# Fitting a nanobody to the helices of a bacterial NTF2 family protein

How do you grip a surface where small alanines and greasy side chains sit among polar and charged ones? Hydrophobic groups need close contact, while polar groups that lose their water need new partners. That was the problem posed by this largely helical site on a bacterial nuclear transport factor 2 family protein.

Here is the target: MPENNNPNEIQILKALSAAWDQTLASNDAEAIDRFMADDWAIVSEHGAMTKEKFLAMVASGDLTHETFKGEIISVRQYGEVAVLSGRVKNNGHYKSQPFSSDEWTTDVFVKRNGTWLCVHSHITAVKPA

And here is the starting nanobody: EVQLVESGGGLVQPGGSLRLSCAASGFTSKVYLDSWVRQAPGKGLEWVSYITYNGIHINYADSVKGRFTISRDNSKNTLYLQMNSLRAEDTASYYCARLVLSDGLEFVWGQGTLVTVSS

Here is the predicted structure of the unmutated complex.
């Protein structure tokens, strides 16, 4: 292997995002947690939600995903901060009610102690054509 | 000791095929993703393909879509890259890289295997 060589940060961030999608579809709150900074929050049309609240919903089974498939549109790096724009199609259940979503996403990652963690997510529903 | 060992590289003519293997051993930590990364002579690293541990998410670089297929055989603890319709620009050292949880999330790298595509 090349010594001290890693893929460029863009490709690392894409791989981390794909692995995180895998954990979201697994409904494993501990695995999901590993990709998120302690201060992560998500903003959507329903307002803001903290990491603690989000993971509690996953752990209790109040929120589940059967599929969660993201596609990265762009990755922009600004030093130790990166902005990932994408589109996610998912389905699952919220308090036993089925949902299906198609969303534009923005995820902000920060490199802390050599590791990229997501600190913030924003989602906007994709409008039907 | 964790270890990833690539094999299957070699000299091949344009249009030919090769199958790369990456044998994994010694891993006790949670594995999230396996990948192939290549480095052409005098160039930087290029992510060729990845597959998540559950097999649901598979991605390819645009330059290899339709020609390369990533797969994994859990019974042999081995990752594969089937490379078809090889071109001169595919000439590179090919590395497997595994995303694991140790102290934090990190990639573990193999030693690489050389693929040369030349007439």
């Amino acid at each position: 292997m090349p010594e001290n060589n890693n893929p460029n940060e863009i490709q690392i961030l894409k791989a981390l995002s794909a692995a995180w999608d895998q954990t979201l579809a697994s409904n494993d709150a501990e695995a999901i947690d590993r990709f998120m900074a302690d201060d992560w929050a998500i903003v959507s049309e329903h307002g803001a939600m903290t990491k603690e609240k989000f993971l509690a919903m996953v752990a209790s089974g109040d929120l589940t995903h059967e599929t969660f498939k993201g596609e990265i549109i762009s990755v922009r790096q600004y030093g130790e901060v990166a902005v990932l724009s994408g589109r996610v199609k998912n389905n699952g259940h919220y308090k036993s009610q089925p949902f299906s979503s198609d969303e534009w996403t923005t995820d902000v990652f920060v490199k802390r102690n050599g590791t990229w963690l997501c600190v913030h997510s924003h989602i906007t529903a994709v409008k039907p054509a | 000791e964790v270890q990833l060992v690539e094999s299957g590289g070699g000299l091949v003519q344009p249009g030919g095929s090769l199958r790369l293997s990456c044998a994994a051993s010694g891993f006790t930590s949670k594995v999230y993703l396996d990948s192939w990364v290549r480095q052409a002579p005098g160039k930087g690293l290029e992510w060729v393909s990845y597959i998540t541990y559950n097999g649901i998410h598979i991605n390819y670089a645009d330059s290899v879509k339709g020609r390369f297929t990533i797969s994994r055989d859990n019974s042999k603890n081995t990752l594969y890259l089937q490379m078809n319709s090889l071109r001169a620009e595919d000439t590179a050292s090919y590395y497997c890289a595994r995303l694991v949880l140790s102290d934090g999330l990190e990639f573990v790298w193999g030693q690489g295997t050389l693929v040369t595509v030349s007439s």

Every structure and outcome you will meet was computed, and none was measured in an assay. Residues are numbered sequentially along each chain, without an antibody numbering scheme, and all substitutions were in the binder.

## Y32W, T52Y and L99G

We begin with a substitution in each binding loop. In CDR1, Tyr32 lay against the target's Ala19, Thr23 and Phe35, with a backbone hydrogen bond to Gln22. Thr52 in CDR2 met the target's Ala18 and Gln22, and Leu99 in CDR3 met its Leu16.

The mutant scored far below the starting design and could not be placed reliably. Crowding by the larger rings or the loss of the leucine might have been responsible.

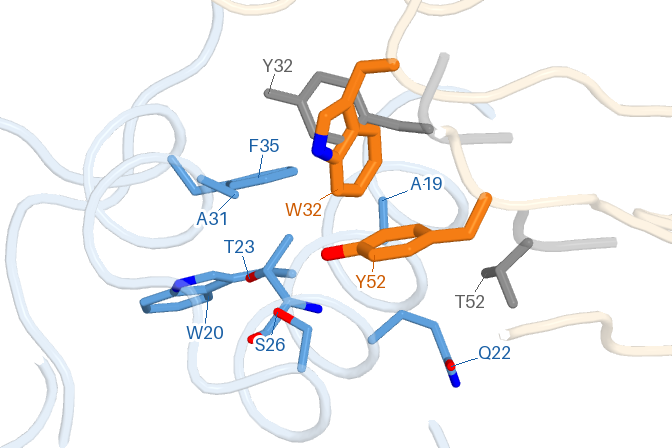
Y32W and T52Y near the target's Ala19, Gln22, Thr23 and Phe35, with old side chains gray, new ones orange and target residues blue. Here and below, any dashes link polar atoms that lie close in one sampled model; the discussion ignores those that don't recur across predictions.

## Y50F

Tyr50 in CDR2 rested on the target's Ala15 and Ala18. Removing its hydroxyl was predicted to be helpful, and this became the best design so far. Phe50 kept those contacts and added the target's Lys14. A purely nonpolar ring probably suited the alanine methyls and the lysine's hydrocarbon stem.

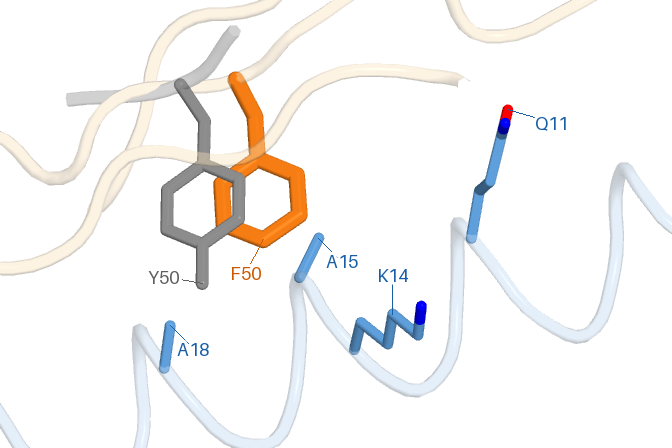
Y50F beside the target's Lys14, Ala15 and Ala18.

## H57Y

His57, also in CDR2, touched the target's Ala18 and Asp21 and hydrogen-bonded to its Gly70 backbone. Tyrosine was predicted to be harmless, but was not carried forward. It kept these interactions, reached the target's Lys69 and bonded to the Phe68 backbone. The binder's Ile56 lost Lys69, however, so gains and losses may have cancelled.

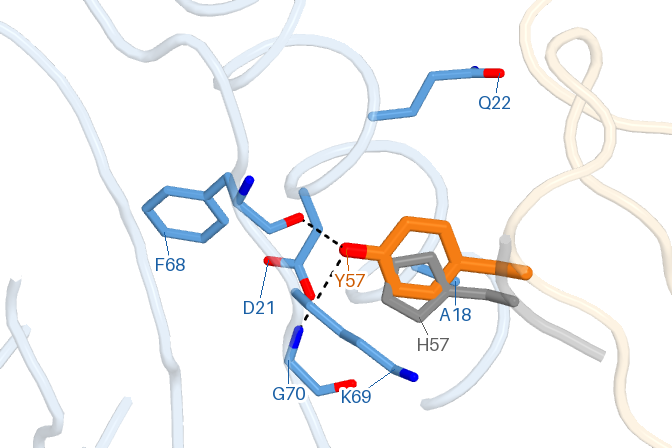
H57Y among the target's Asp21, Phe68, Lys69 and Gly70.

## L99V

Now take Leu99 alone, which by this point only grazed the target's Leu16 and Ala19. Valine was predicted to be severely damaging, leaving no dependable model of the complex. Such faint contacts do not explain that. Perhaps the leucine supported the shape of CDR3.

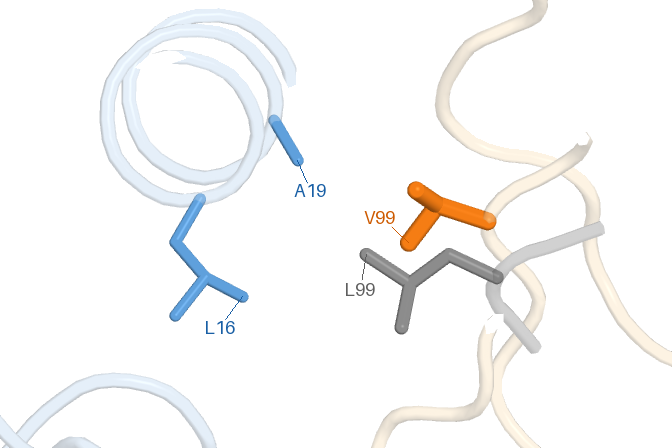
L99V near the target's Leu16 and Ala19.

## F50H

Back in CDR2, Phe50 covered the target's Lys14, Ala15 and Ala18. With histidine there, the mutant scored far below the best design so far. His50 lost Ala15, while the binder's Trp47 and His57 lost the target's Ile12 and Ala18, respectively. The smaller, polar ring was probably a poor cover for this hydrophobic patch.

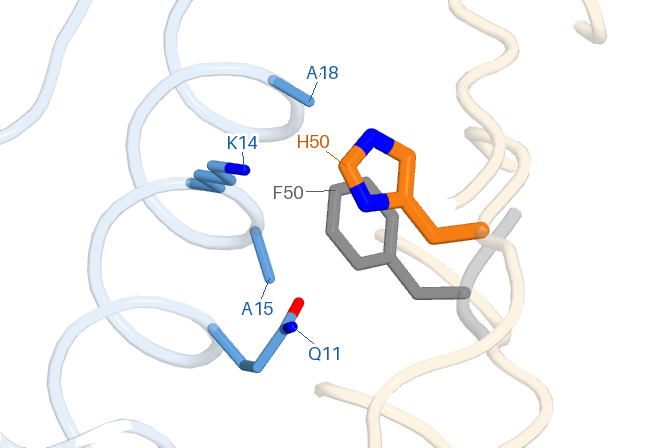
F50H facing the target's Lys14, Ala15 and Ala18.

## T52L, N54S and L99M

Thr52 sat on the target's Ala18, Asn54 lay against Gln22 with a backbone hydrogen bond, and Leu99 skimmed Leu16 and Ala19. Together, the substitutions were predicted to be harmful.

Leu52 added Gln22 and Met99 settled on Ala19, but Ser54 lost the hydrogen bond and the binder's His57 left Ala18. Those losses may have outweighed the added packing, though we cannot blame any one substitution.

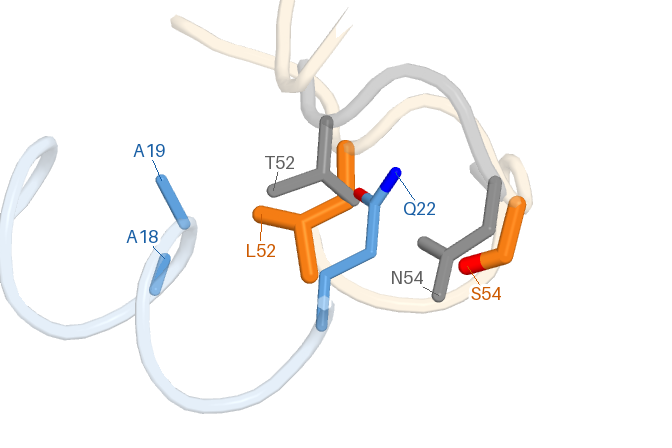
T52L and N54S beside the target's Ala18, Ala19 and Gln22.

## N59E

Asn59 just brushed the target's Lys14, so would a negative charge matter? Glutamate was predicted to be tolerated, without gain, and Asn59 stayed. Glu59 formed no salt bridge and only grazed the target's Ile72, which the binder's His57 now also touched. The position seemed peripheral.

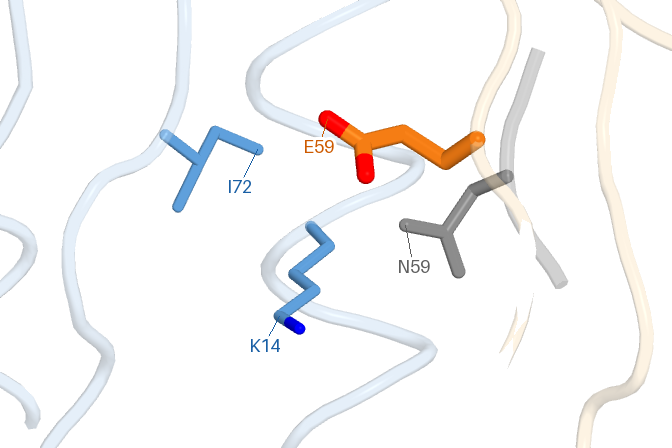
N59E with the target's Lys14 and Ile72.

## Y32L

Tyr32 spanned the target's Ala19, Thr23, Ala31 and Phe35, its backbone bonded to Gln22. The leucine mutant scored far above the best design so far and replaced it.

Leu32 retained only Phe35 and the backbone bond, while the binder's Leu101 gained the target's Ala31. So a side chain that touched less did better, possibly because its compact shape let CDR3 settle closer.

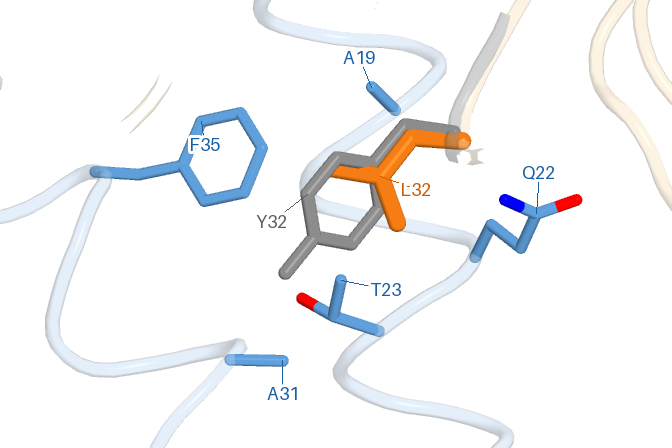
Y32L among the target's Ala19, Gln22, Thr23, Ala31 and Phe35.

## T52N, N59R and L99K

Thr52 contacted the target's Ala18. Asn59 lightly touched Gln11 and Lys14, as Leu99 did Leu16 and Ala19. This combination was predicted to be highly damaging, and its binding arrangement was uncertain. A lysine charge in nonpolar surroundings is one plausible cause, but it was not tested alone.

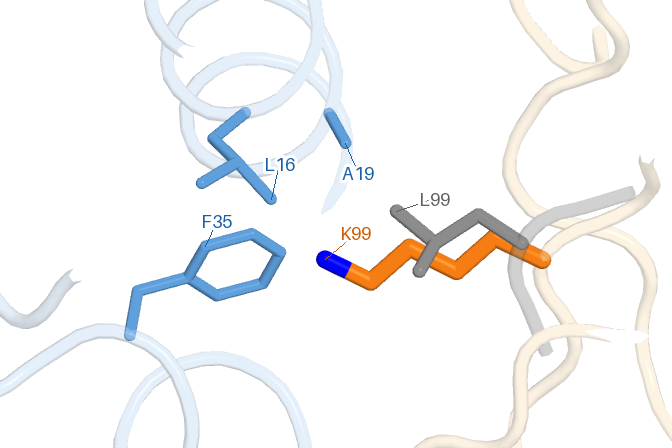
L99K, laid onto the earlier design's pose, near the target's Leu16, Ala19 and Phe35.

## H57K, L101V and S102G

His57 still met the target's Ala18, Asp21 and Gly70 backbone. In CDR3, Leu101 lay on the target's Ala31 and Arg34, while Ser102 had no lasting contact. The trio was predicted to be advantageous, and all three were carried forward.

Lys57 kept Ala18 and Gly70, trading Asp21 for a salt bridge with the target's Glu71. Val101 kept Arg34, which Gly102 grazed. Elsewhere, the binder's Leu32 reached Thr23 and its Asn54 added a hydrogen bond to Gln22. The charge pairing may have helped, but the credit belongs to the set.

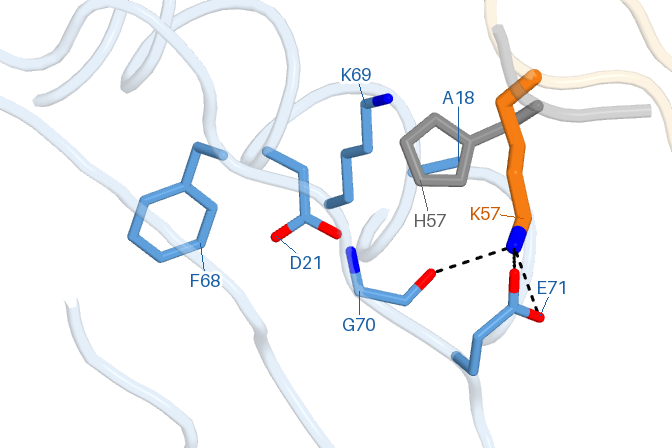
H57K near the target's Ala18, Asp21, Gly70 and Glu71.

## I56D

Ile56 in CDR2 now made no persistent contact with the target. The aspartate mutant scored level with the best design so far and was set aside. Asp56 found no partner either, and presumably faced solvent.

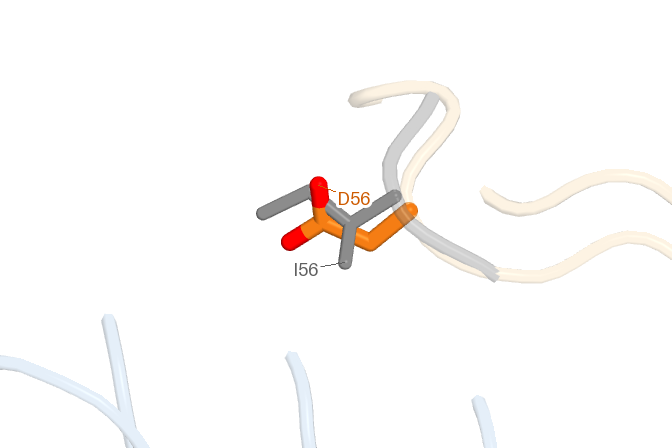
I56D, with no target residue close enough to be drawn.

## K30N, N54S and K57R

Here the binder's Lys30 formed a salt bridge with the target's Asp28, Asn54 bonded to Gln22, and Lys57 engaged Ala18, Gly70 and Glu71. The mutant scored below the best design so far.

Asn30 disengaged, Ser54 kept its hydrogen bonds but lost its packing, and Arg57 switched its salt bridge to the target's Asp21. Losing the Asp28 pairing may have hurt, although the other substitutions could have contributed.

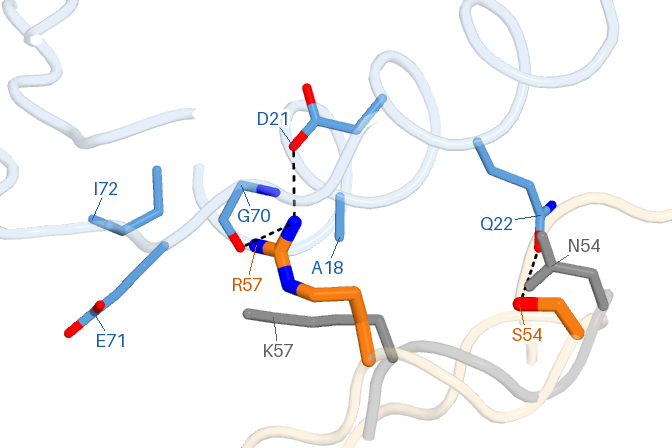
K57R and N54S near the target's Asp21, Gln22, Gly70 and Glu71.

## G104I

Gly104 in CDR3 made only glancing contact with the target's Arg34. Isoleucine was predicted to be harmless but no improvement, so glycine remained. Ile104 also just skimmed Arg34, though the binder's Val101 gained Ala31. The added bulk apparently found little to cover.

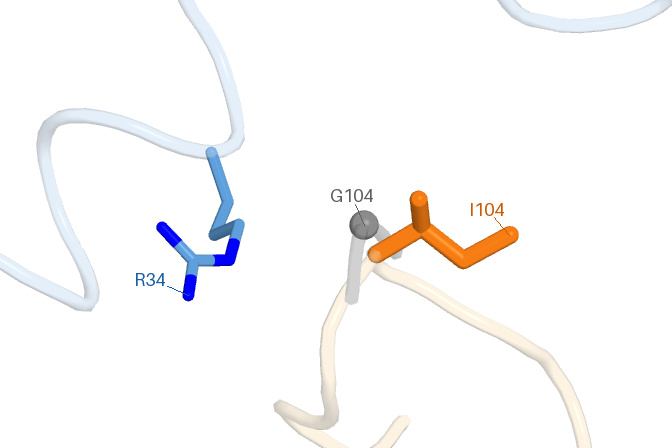
G104I beside the target's Arg34.

## L32N, L33D and V101F

Leu32 met the target's Thr23 and Phe35 and bonded to Gln22 through its backbone. Leu33 rested on Ala15, and Val101 on Arg34. The prediction was that this set would be very harmful, and no trustworthy complex emerged. Polar groups on hydrophobic surface were a likely liability, though the bulky phenylalanine may also have interfered.

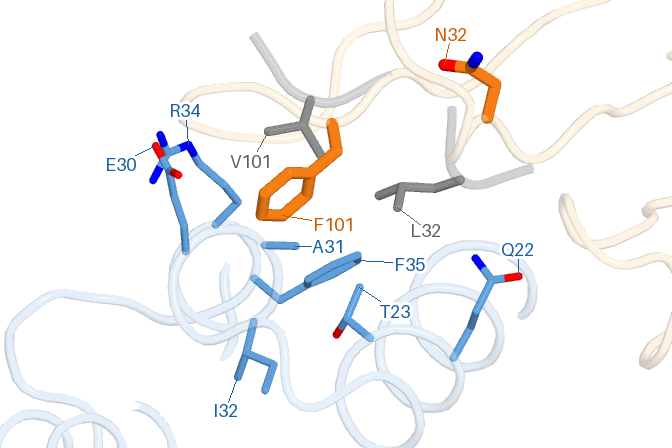
L32N and V101F, laid onto the earlier design's pose, near the target's Thr23, Ala31, Arg34 and Phe35.

## L99V in the updated background

Leu99 still only brushed the target's Leu16 and Ala19, but the loops around it had changed. Valine was again predicted to be damaging, though less severely. Val99 lost touch with the target, while the binder's Lys30, Leu33 and Val101 gained Ser26, Ala19 and Ala31, respectively. Those additions did not compensate, which again suggested a structural role for leucine.

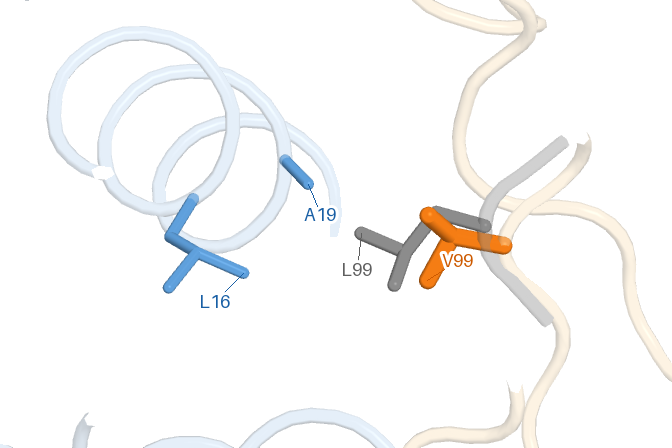
L99V with the target's Leu16 and Ala19.

## L33M, T52S and G102F

Leu33 and Thr52 covered the target's Ala15 and Ala18, respectively, and Gly102 lay at the edge of Arg34. This mutant scored far below the best design so far, with no reliable placement. It may have fitted the alanines less well, or missed the glycine's backbone freedom.

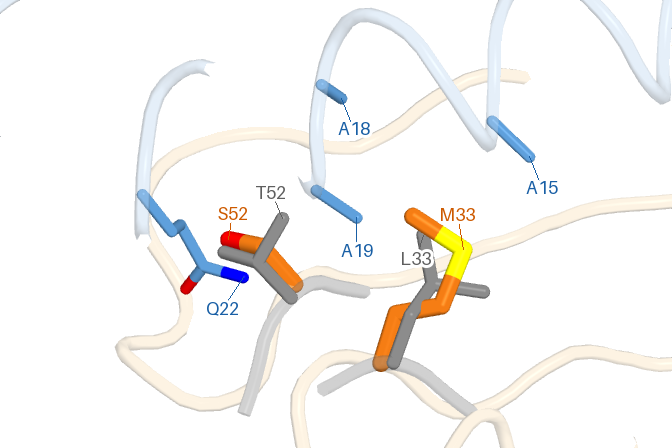
L33M and T52S near the target's Ala15, Ala18, Ala19 and Gln22.

## L32T, K57H and F107Y

Leu32 engaged the target's Gln22, Thr23 and Phe35, Lys57 its Ala18, Gly70 and Glu71, and Phe107 in CDR3 its Ile12. The combination was predicted to be tolerated, with no advantage, and was not kept.

Thr32 shifted to Ala19 while keeping its backbone bond, His57 exchanged the salt bridge for a hydrogen bond to Asp21, and Tyr107 left Ile12 to graze Ala15. The binder's Val31 gained a backbone bond to Gln22, and its Lys30 and Val101 added packing against Asp28 and Ala31. These gains may have offset the losses.

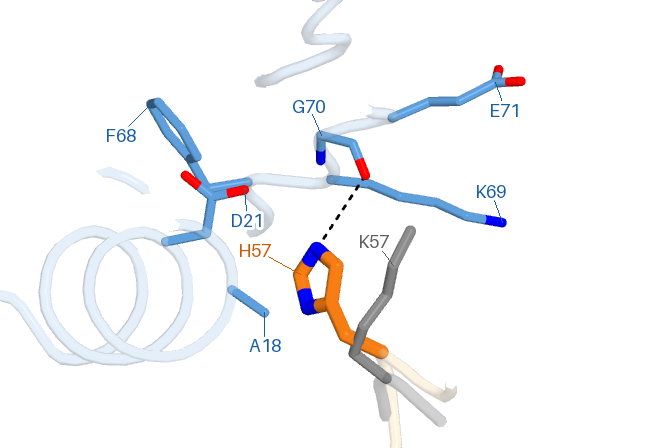
K57H near the target's Ala18, Asp21, Gly70 and Glu71.

## What this target wants

The best design overall carried Y32L, Y50F, H57K, L101V and S102G. It scored far above the start, with a confidently predicted interface.

Here is its sequence: EVQLVESGGGLVQPGGSLRLSCAASGFTSKVLLDSWVRQAPGKGLEWVSFITYNGIKINYADSVKGRFTISRDNSKNTLYLQMNSLRAEDTASYYCARLVVGDGLEFVWGQGTLVTVSS

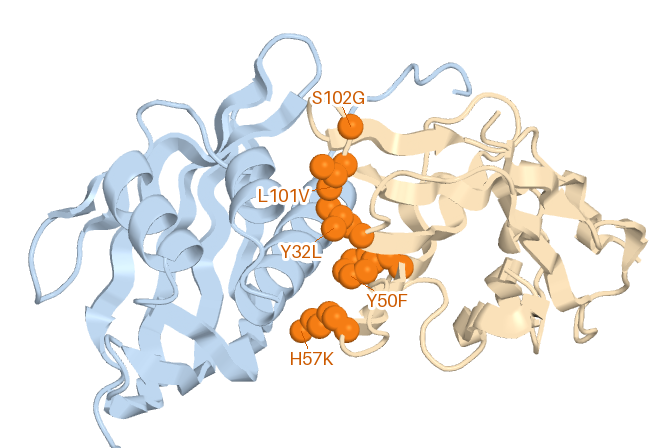
The whole final complex, with the target pale blue, the binder pale orange and side chains that differ from the start as orange spheres.

So what should you take away? The predictions favored a nonpolar ring at binder position 50, over the target's Lys14, Ala15 and Ala18, and a compact side chain at 32, with leucine beside Phe35 the clearest gain. They also favored keeping Leu99, despite its faint contacts. The binder's Leu33 and Thr52 covered the alanines, Val101 and Leu105 lay along Arg34, and Trp47 and Phe107 met Ile12. Framework residues Leu45, Tyr95 and Trp109 cradled the target's N-terminus.

Around that core, the favored design hydrogen-bonded to the target's Gln22 through Leu32, Tyr53 and Asn54, and paired Lys30 with Asp28 and Lys57 with Glu71. Position 57 accepted several side chains able to bond to the Gly70 backbone, and the single substitutions at 56, 59 and 104 changed little.

The predictions argued most directly against histidine at 50 and valine at 99. Substitutions at 30, 33, 52 and 54 also deserve caution, although they were tried only in combinations. Above all, the predictions favored a suitable fit to these helices over simply adding contacts.